A binder for this site on a gammaproteobacterial alpha-1,2-fucosyltransferase had to cover exposed aliphatic and aromatic side chains while accommodating the lysines and polar loop beside them. Burying greasy surface is favorable, but burying a polar group without a partner carries a cost. All structures and binding effects described here were computed, and none was measured at the bench.

Target: MKIVKVLGGLGNQMFQYAFYLNHADKSPNRKTLLDITSFAKYKLHNGYELEKVFENIDKKYASDKDFKDLFGIFYYLSKIIKPLYKKSNKYIKQKELKFDQNYLEISNGYFNGYWQSEKYFKDIEGLIRCHFKFPNLDIKNQKFIDSLSTKNTVSIHIRRGDYVNHPDYKDICTLNYYKKAILHFTSIDKNCHFVVFSNDINWCKNNLDIPNASYVNWNKNNNSYKDMQLMSLCKHNIIANSSFSWWGAWLNNNKNKVVIAPKKWVNKNFIDPNDICPSDWLRF

Starting design, a 67-residue helical minibinder: MIEEMKQVLNDPDLQKEVVSGASGNPEKAKEVERLFKEIKDMFDSGSSSSSISSSISRLIRVLDNRY

Predicted complex (target, then binder):
Amino acid sequence: MKIVKVLGGLGNQMFQYAFYLNHADKSPNRKTLLDITSFAKYKLHNGYELEKVFENIDKKYASDKDFKDLFGIFYYLSKIIKPLYKKSNKYIKQKELKFDQNYLEISNGYFNGYWQSEKYFKDIEGLIRCHFKFPNLDIKNQKFIDSLSTKNTVSIHIRRGDYVNHPDYKDICTLNYYKKAILHFTSIDKNCHFVVFSNDINWCKNNLDIPNASYVNWNKNNNSYKDMQLMSLCKHNIIANSSFSWWGAWLNNNKNKVVIAPKKWVNKNFIDPNDICPSDWLRF
Amino acid sequence: MIEEMKQVLNDPDLQKEVVSGASGNPEKAKEVERLFKEIKDMFDSGSSSSSISSSISRLIRVLDNRY
Repeated sequence: MKIVKVLGGLGNQMFQYAFYLNHADKSPNRKTLLDITSFAKYKLHNGYELEKVFENIDKKYASDKDFKDLFGIFYYLSKIIKPLYKKSNKYIKQKELKFDQNYLEISNGYFNGYWQSEKYFKDIEGLIRCHFKFPNLDIKNQKFIDSLSTKNTVSIHIRRGDYVNHPDYKDICTLNYYKKAILHFTSIDKNCHFVVFSNDINWCKNNLDIPNASYVNWNKNNNSYKDMQLMSLCKHNIIANSSFSWWGAWLNNNKNKVVIAPKKWVNKNFIDPNDICPSDWLRF
Repeated sequence: MIEEMKQVLNDPDLQKEVVSGASGNPEKAKEVERLFKEIKDMFDSGSSSSSISSSISRLIRVLDNRY
């Protein structure tokens, strides 16, 4: 039996689901399940979003019986002192953010990690794209993207707020990063149309001179996933060190897409860029 | 179950932590401590898997008791 913990925002949930789906595909005769219980207590973003966004995903959630079967006596000991199941050898915590093939080879366990690498699911890419099929856009977003159908569109994701001063994420997607990325596209085509996604649009307007820009500021709360969908419908992508825009770029089906990503992903741990970003993405 | 139980029995600090956590019900805490020793003695003496599983099931009933 395998259980995969799901936590964080939509982009993190998608990496954890992709890890789950590879395990399920490789072991069709064994239970492979999702643990979504973390969303019952705290909702840091919009709670569990995968069922709300994607029609084609598996709905195979771990029950109380499944936790009993996996953890054995540790399940019952945890009724006295939580969280004792974390001391079980069935509890698999991701130690480092780099890709490790050994996590794919474990046949029985509870997986706690972010699994932020294409390498965890690249061999089942077609199945992942089938499961992460967005619903049809609403009228407003459909009209917006249709108005850009003749333009050379470039999505640009600018993550502010909690990232600005966070020791793990600060100083990765700098003003210089965005200026270089914009210049890359404008040096090839002066008529590029930038589609701007940010949690601080005012900061973007005041600090970045983005030519030919549209600012997407209407997809909020339960509709926030539509920003990822619109990113995937652009011709090209400039991403932040964010799983949200990573998936926007990855789901982009334009065969000629150019994706620009930061050289670093996180400050605290060294991550090989080849583990997180596909090798054909440019890193600035 | 048996492998998880062996792991617990090889960790005296974990056993103390469990017994201390059950101290709000002194009879429960005493029975848990007694069953840890009983099951450990069964493993050390090479008792049958069925006998060990029966004592583990008794421990589970004590841990799951809602008194």

Mutations always refer to the binder, and each mutant was built on, and compared with, the best design so far.

## Mutant 1: E4→D/D64→Q

E4→D/D64→Q was predicted to bind more tightly than the starting design. In binder helix 1, the shorter aspartate kept the contact with target F74. In helix 4, glutamine gave up a salt bridge to target K79 and lay against Y76 instead. An exposed salt bridge may have been worth little, but neither mutation was tested alone. Both were carried forward.

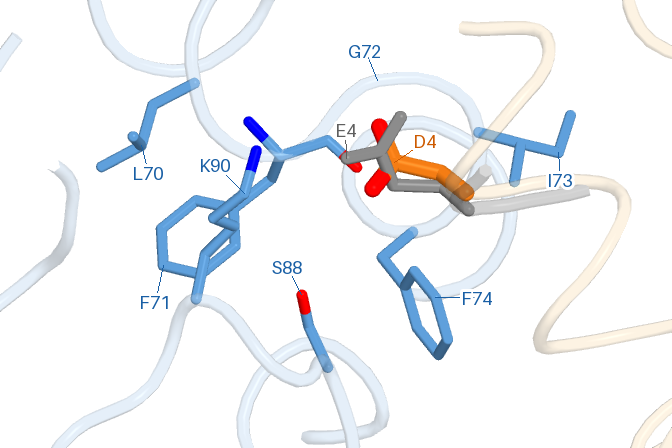
E4→D near target F74 and K90, with the old side chain in gray, the new one in orange and target residues in blue. These views use one predicted model apiece and draw its polar contacts as dashes; the text goes by what most predictions agree on, which may be fewer bonds.

## Mutant 2: Q7→Y

With Q7→Y, computed binding fell sharply. Q7, in binder helix 1, had touched target F74, S88 and N89, hydrogen-bonding to the backbone of K87 and N89 and also to the N89 side chain. The mutant could not be placed reliably, perhaps because tyrosine could not reproduce those amide bonds and nothing compensated.

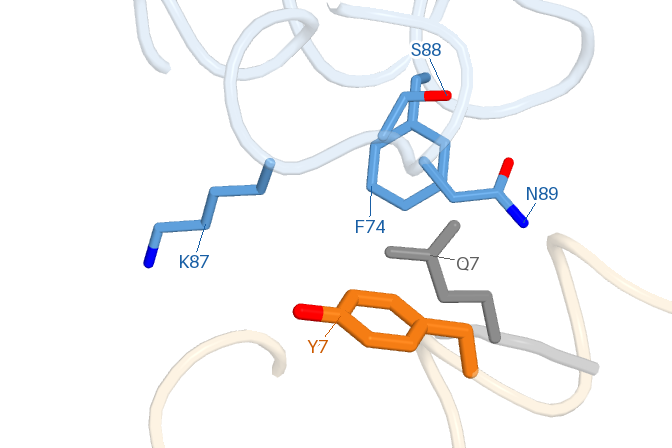
Q7→Y beside target F74, K87, S88 and N89.

## Mutant 3: Q7→Y/G21→R/K28→A

Q7→Y/G21→R/K28→A scored far below the best design so far. Binder G21 (helix 2) had only grazed target I80 and I81, and K28 (helix 3) had only grazed I80. No dependable binding mode emerged, so these peripheral mutations did not rescue the tyrosine, and their own effects remained unknown.

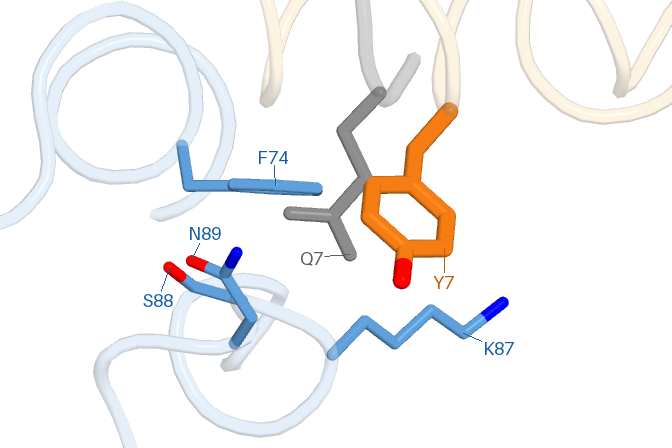
Q7→Y in the triple mutant, with target F74 and K87 to N89.

## Mutant 4: Q7→R

Q7→R made the modelled interaction much weaker. Arginine kept a hydrogen bond to the target K87 backbone and still touched S88 and N89, but lost the bonds to N89 and the contact with F74. Binder L14 also left F74, and new contacts from L14 to target K87 and V18 to target I81 did not make up the difference. A long cation probably suited this lysine-flanked loop poorly.

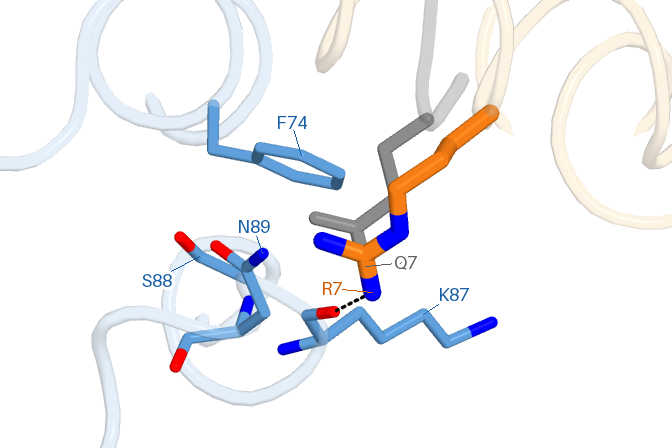
Q7→R alongside target F74, K87, S88 and N89.

## Mutant 5: Q7→L/L63→V/Q64→E

Q7→L/L63→V/Q64→E was predicted to bind far more weakly, and its position on the target was uncertain. Leucine removed the hydrogen-bonding group at position 7. In binder helix 4, valine shortened a side chain that had spanned target Y76, L77 and I80, while glutamate put a charge where Q64 had met Y76. Any of these could have contributed.

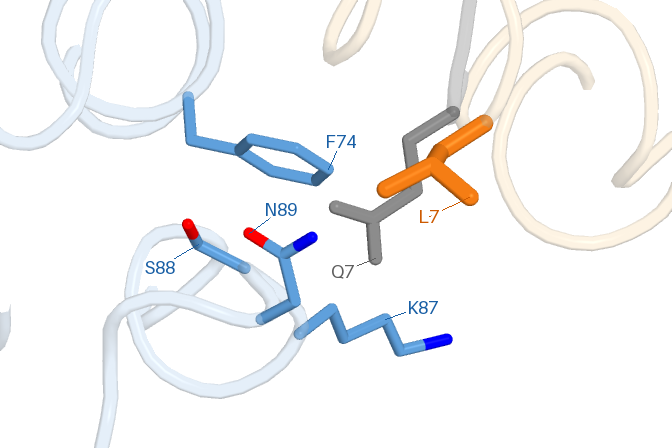
Q7→L with target F74 and the K87 to N89 stretch.

## Mutant 6: A22→L

Computed binding went up with A22→L. In binder helix 2, alanine had scarcely reached target I80, whereas leucine rested against I81. Binder V18 also gained contact with I81, although V8 lost target L77. The larger side chain probably helped by covering more of the hydrophobic patch, and it was retained.

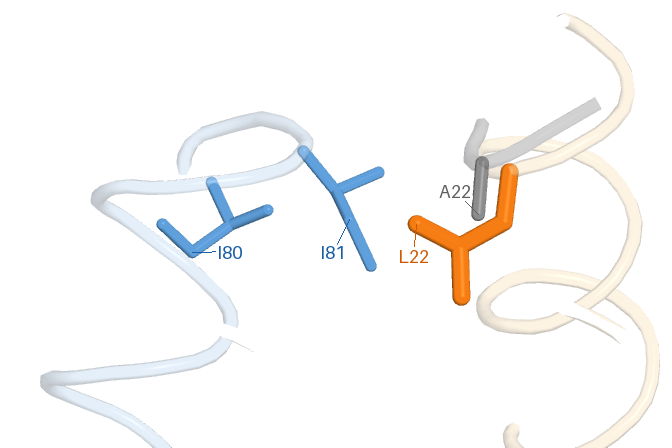
A22→L next to target I80 and I81.

## Mutant 7: Q7→Y

On the L22 background, Q7→Y again scored far below the best design so far. This time the ring could be placed, against target F74 and N89, but the backbone hydrogen bonds and the S88 contact were gone. Binder L59 also lost target I73. Ring contact alone apparently did not repay those losses.

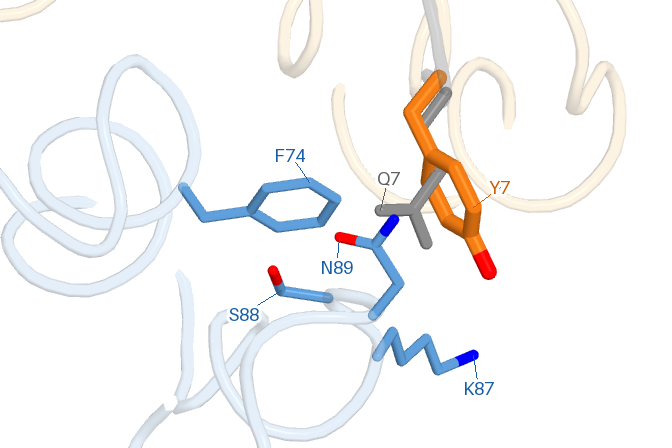
Q7→Y on the L22 background, near target F74, K87, S88 and N89.

## Mutant 8: L14→G

L14→G sent computed binding steeply down. The leucine, in binder helix 2, had lain against target F74 and L84. The binder now adopted a different pose, with glycine just brushing target I73. Glycine removes hydrophobic surface and tends to destabilize helices, and either could explain the shift.

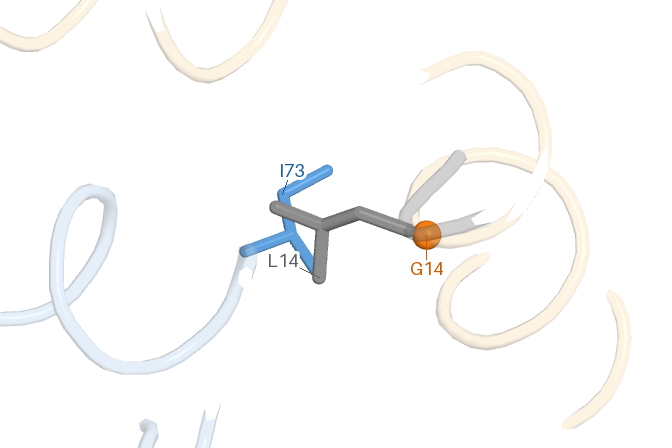
L14→G near target I73, with the old binder superimposed on the new pose.

## Mutant 9: D4→W

The modelled interaction got much weaker with D4→W. Aspartate had touched target F74 and formed a salt bridge with K90. Tryptophan spread over target F71 through F74 but lost that bridge, while binder M1 lost target G72 and I73, and M5 lost I73. The bulky ring seemed to gain its contacts at its neighbors' expense.

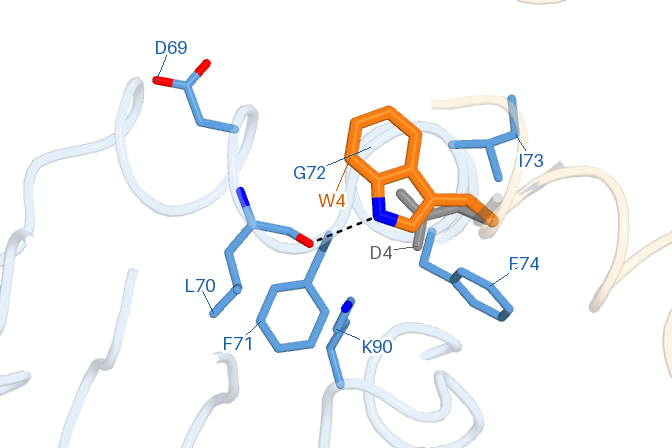
D4→W among target D69 to F74 and K90.

## Mutant 10: Q7→N/I60→S

Q7→N/I60→S was predicted to bind much more weakly, with no trustworthy placement. Asparagine kept the amide but may have been too short to reach the target backbone. Serine removed the hydrophobic side chain with which binder helix 4 had met target Y76 at position 60. The two effects could not be separated.

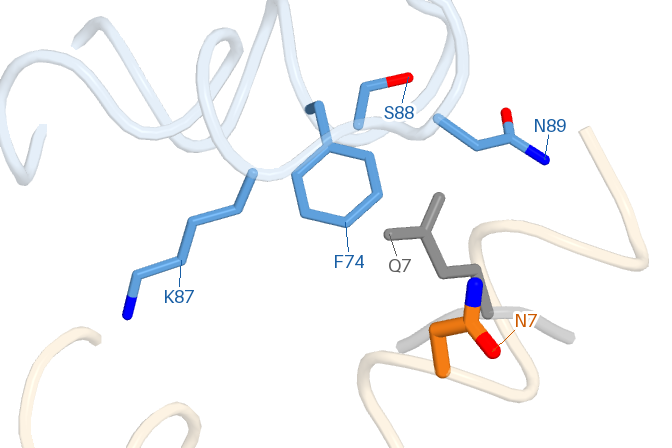
Q7→N opposite target F74, K87, S88 and N89.

## Mutant 11: Q7→Y/V8→F/E17→W

Q7→Y/V8→F/E17→W scored above the best design so far, and all three mutations were kept. Y7 touched target F74, S88 and N89 without glutamine's backbone hydrogen bonds. Next to it, F8 reached target L77 as well as F74. In helix 2, W17 traded salt bridges with target K82 and K87 for contact with I81, P83, L84 and K87.

The surroundings also adjusted. Binder M1 gained target Y76, V18 and L22 moved from target I81 to I80, V18 gained L84, and D4 left F74. Broader hydrophobic burial plausibly offset the lost polar bonds. Since Y7 had fared badly before, its value probably depended on its new companions, though no single mutation could be credited.

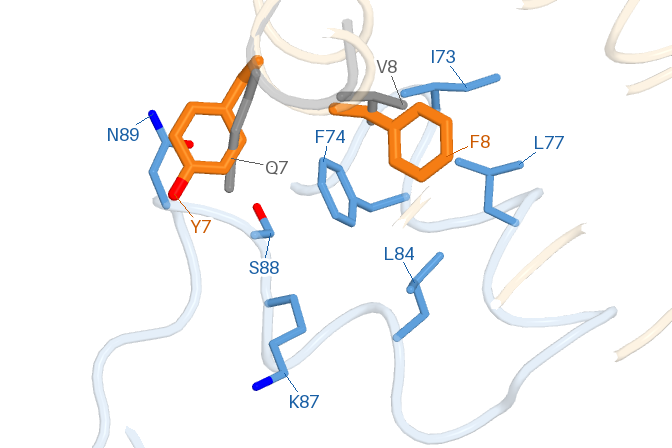
Q7→Y/V8→F with target F74, L77, L84 and K87 to N89.

## Mutant 12: F8→M

With F8→M, computed binding dropped a long way. Methionine still touched target F74 and L77, so its own partners did not explain the result. Elsewhere, binder V18 slid from target I80 to I81, F36 lost L77 and I60 lost I73, although D4 regained F74. The rigid ring may have been supporting the surrounding packing.

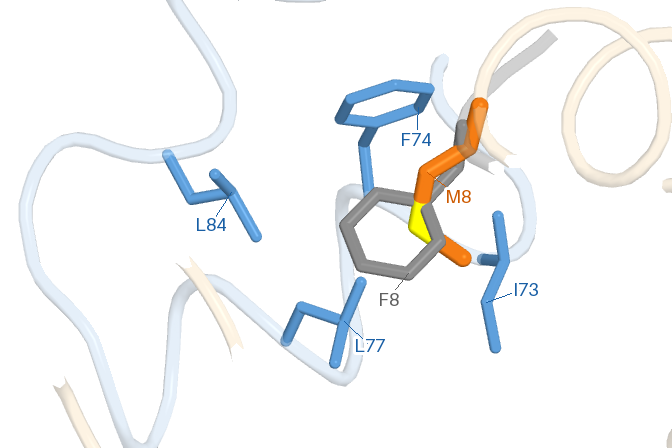
F8→M amid target I73, F74, L77 and L84.

## Mutant 13: L14→R/L59→H

L14→R/L59→H left the modelled interaction far weaker and the binding mode unresolved. Binder L14 had contacted target F74 and K87, so arginine likely brought a positive charge into a greasy spot beside a lysine. L59, in helix 4, had only skimmed target I73, but histidine could also have disturbed the binder's fold.

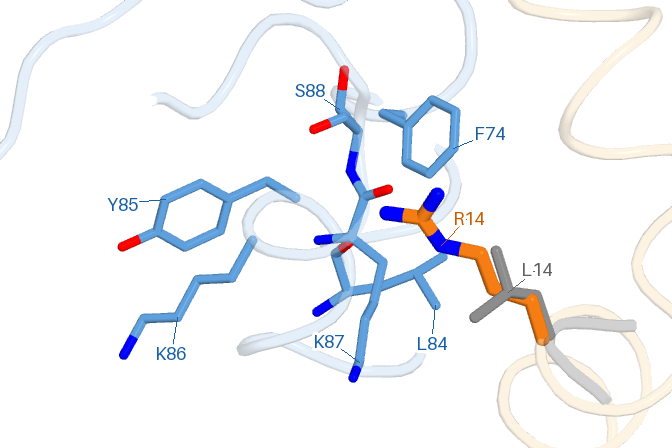
L14→R near target F74, L84 and K87, with the mutant overlaid on the earlier design's pose.

## Mutant 14: W17→D/L22→S/I60→W

W17→D/L22→S/I60→W scored far below the best design so far and yielded no reliable complex. Small polar residues replaced binder W17 and L22, which together had covered target I80, I81, P83, L84 and K87. Tryptophan added bulk where I60 had fitted against target I73 and Y76. Lost burial and crowding were both plausible causes.

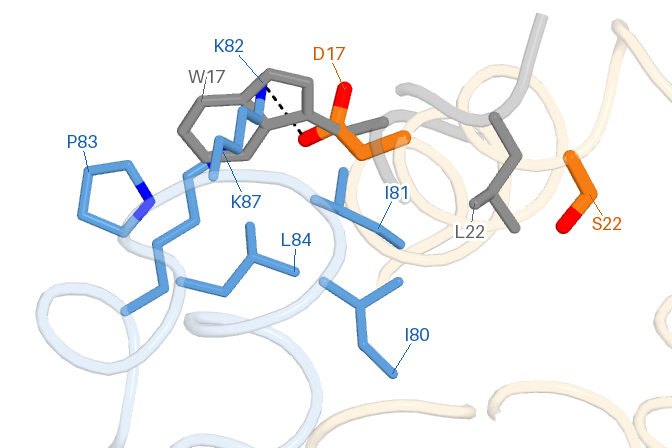
W17→D/L22→S facing target I80 to L84 and K87.

## Mutant 15: D4→E

D4→E left computed binding essentially unchanged. Glutamate preserved the salt bridge to target K90 and added contact with G72, while binder L59 gained target I73 and L63 lost I80. Either acid appeared to suit the position, and D4 stayed.

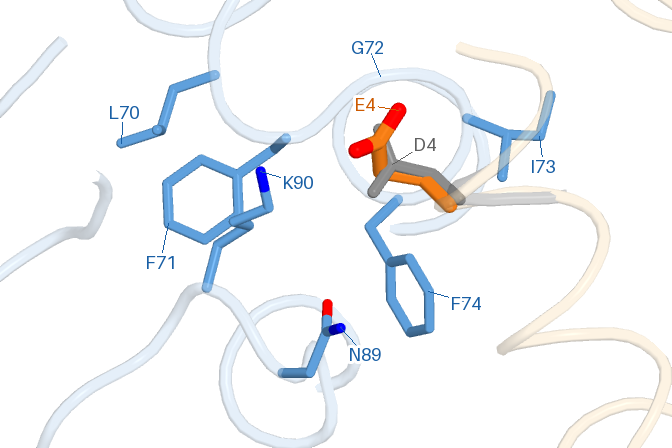
D4→E near target G72, F74 and K90.

## What the predictions favor

Mutant 11 was the best overall, carrying E4→D/Q7→Y/V8→F/E17→W/A22→L/D64→Q. It was predicted to bind far more tightly than the starting design, with a confidently modelled interface.

Final design: MIEDMKYFLNDPDLQKWVVSGLSGNPEKAKEVERLFKEIKDMFDSGSSSSSISSSISRLIRVLQNRY

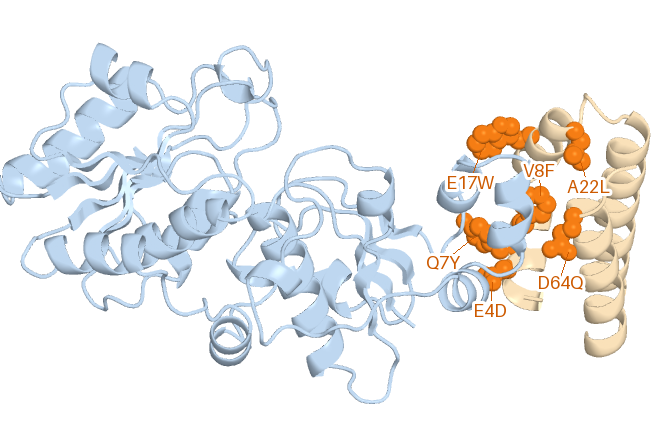
The final complex, with the target in pale blue, the binder in pale orange and side chains that differ from the start as orange spheres.

The predictions favored broad hydrophobic coverage of the target surface from I73 to L84. On the binder, that meant phenylalanine at 8 against F74 and L77, leucine at 14 against F74, and tryptophan at 17 across I81, P83, L84 and K87. Aliphatic side chains at 18, 22, 60 and 63 completed the cover, although only 22 was tested alone. At the edge, either acid at 4 paired with target K90.

Position 7 depended on context: glutamine suited the target's K87 to N89 loop, and tyrosine was favored only alongside F8 and W17. The predictions argued against tryptophan at 4, arginine at 7, methionine in place of F8 and glycine at 14. Combinations that put polar residues at the hydrophobic positions also fared poorly.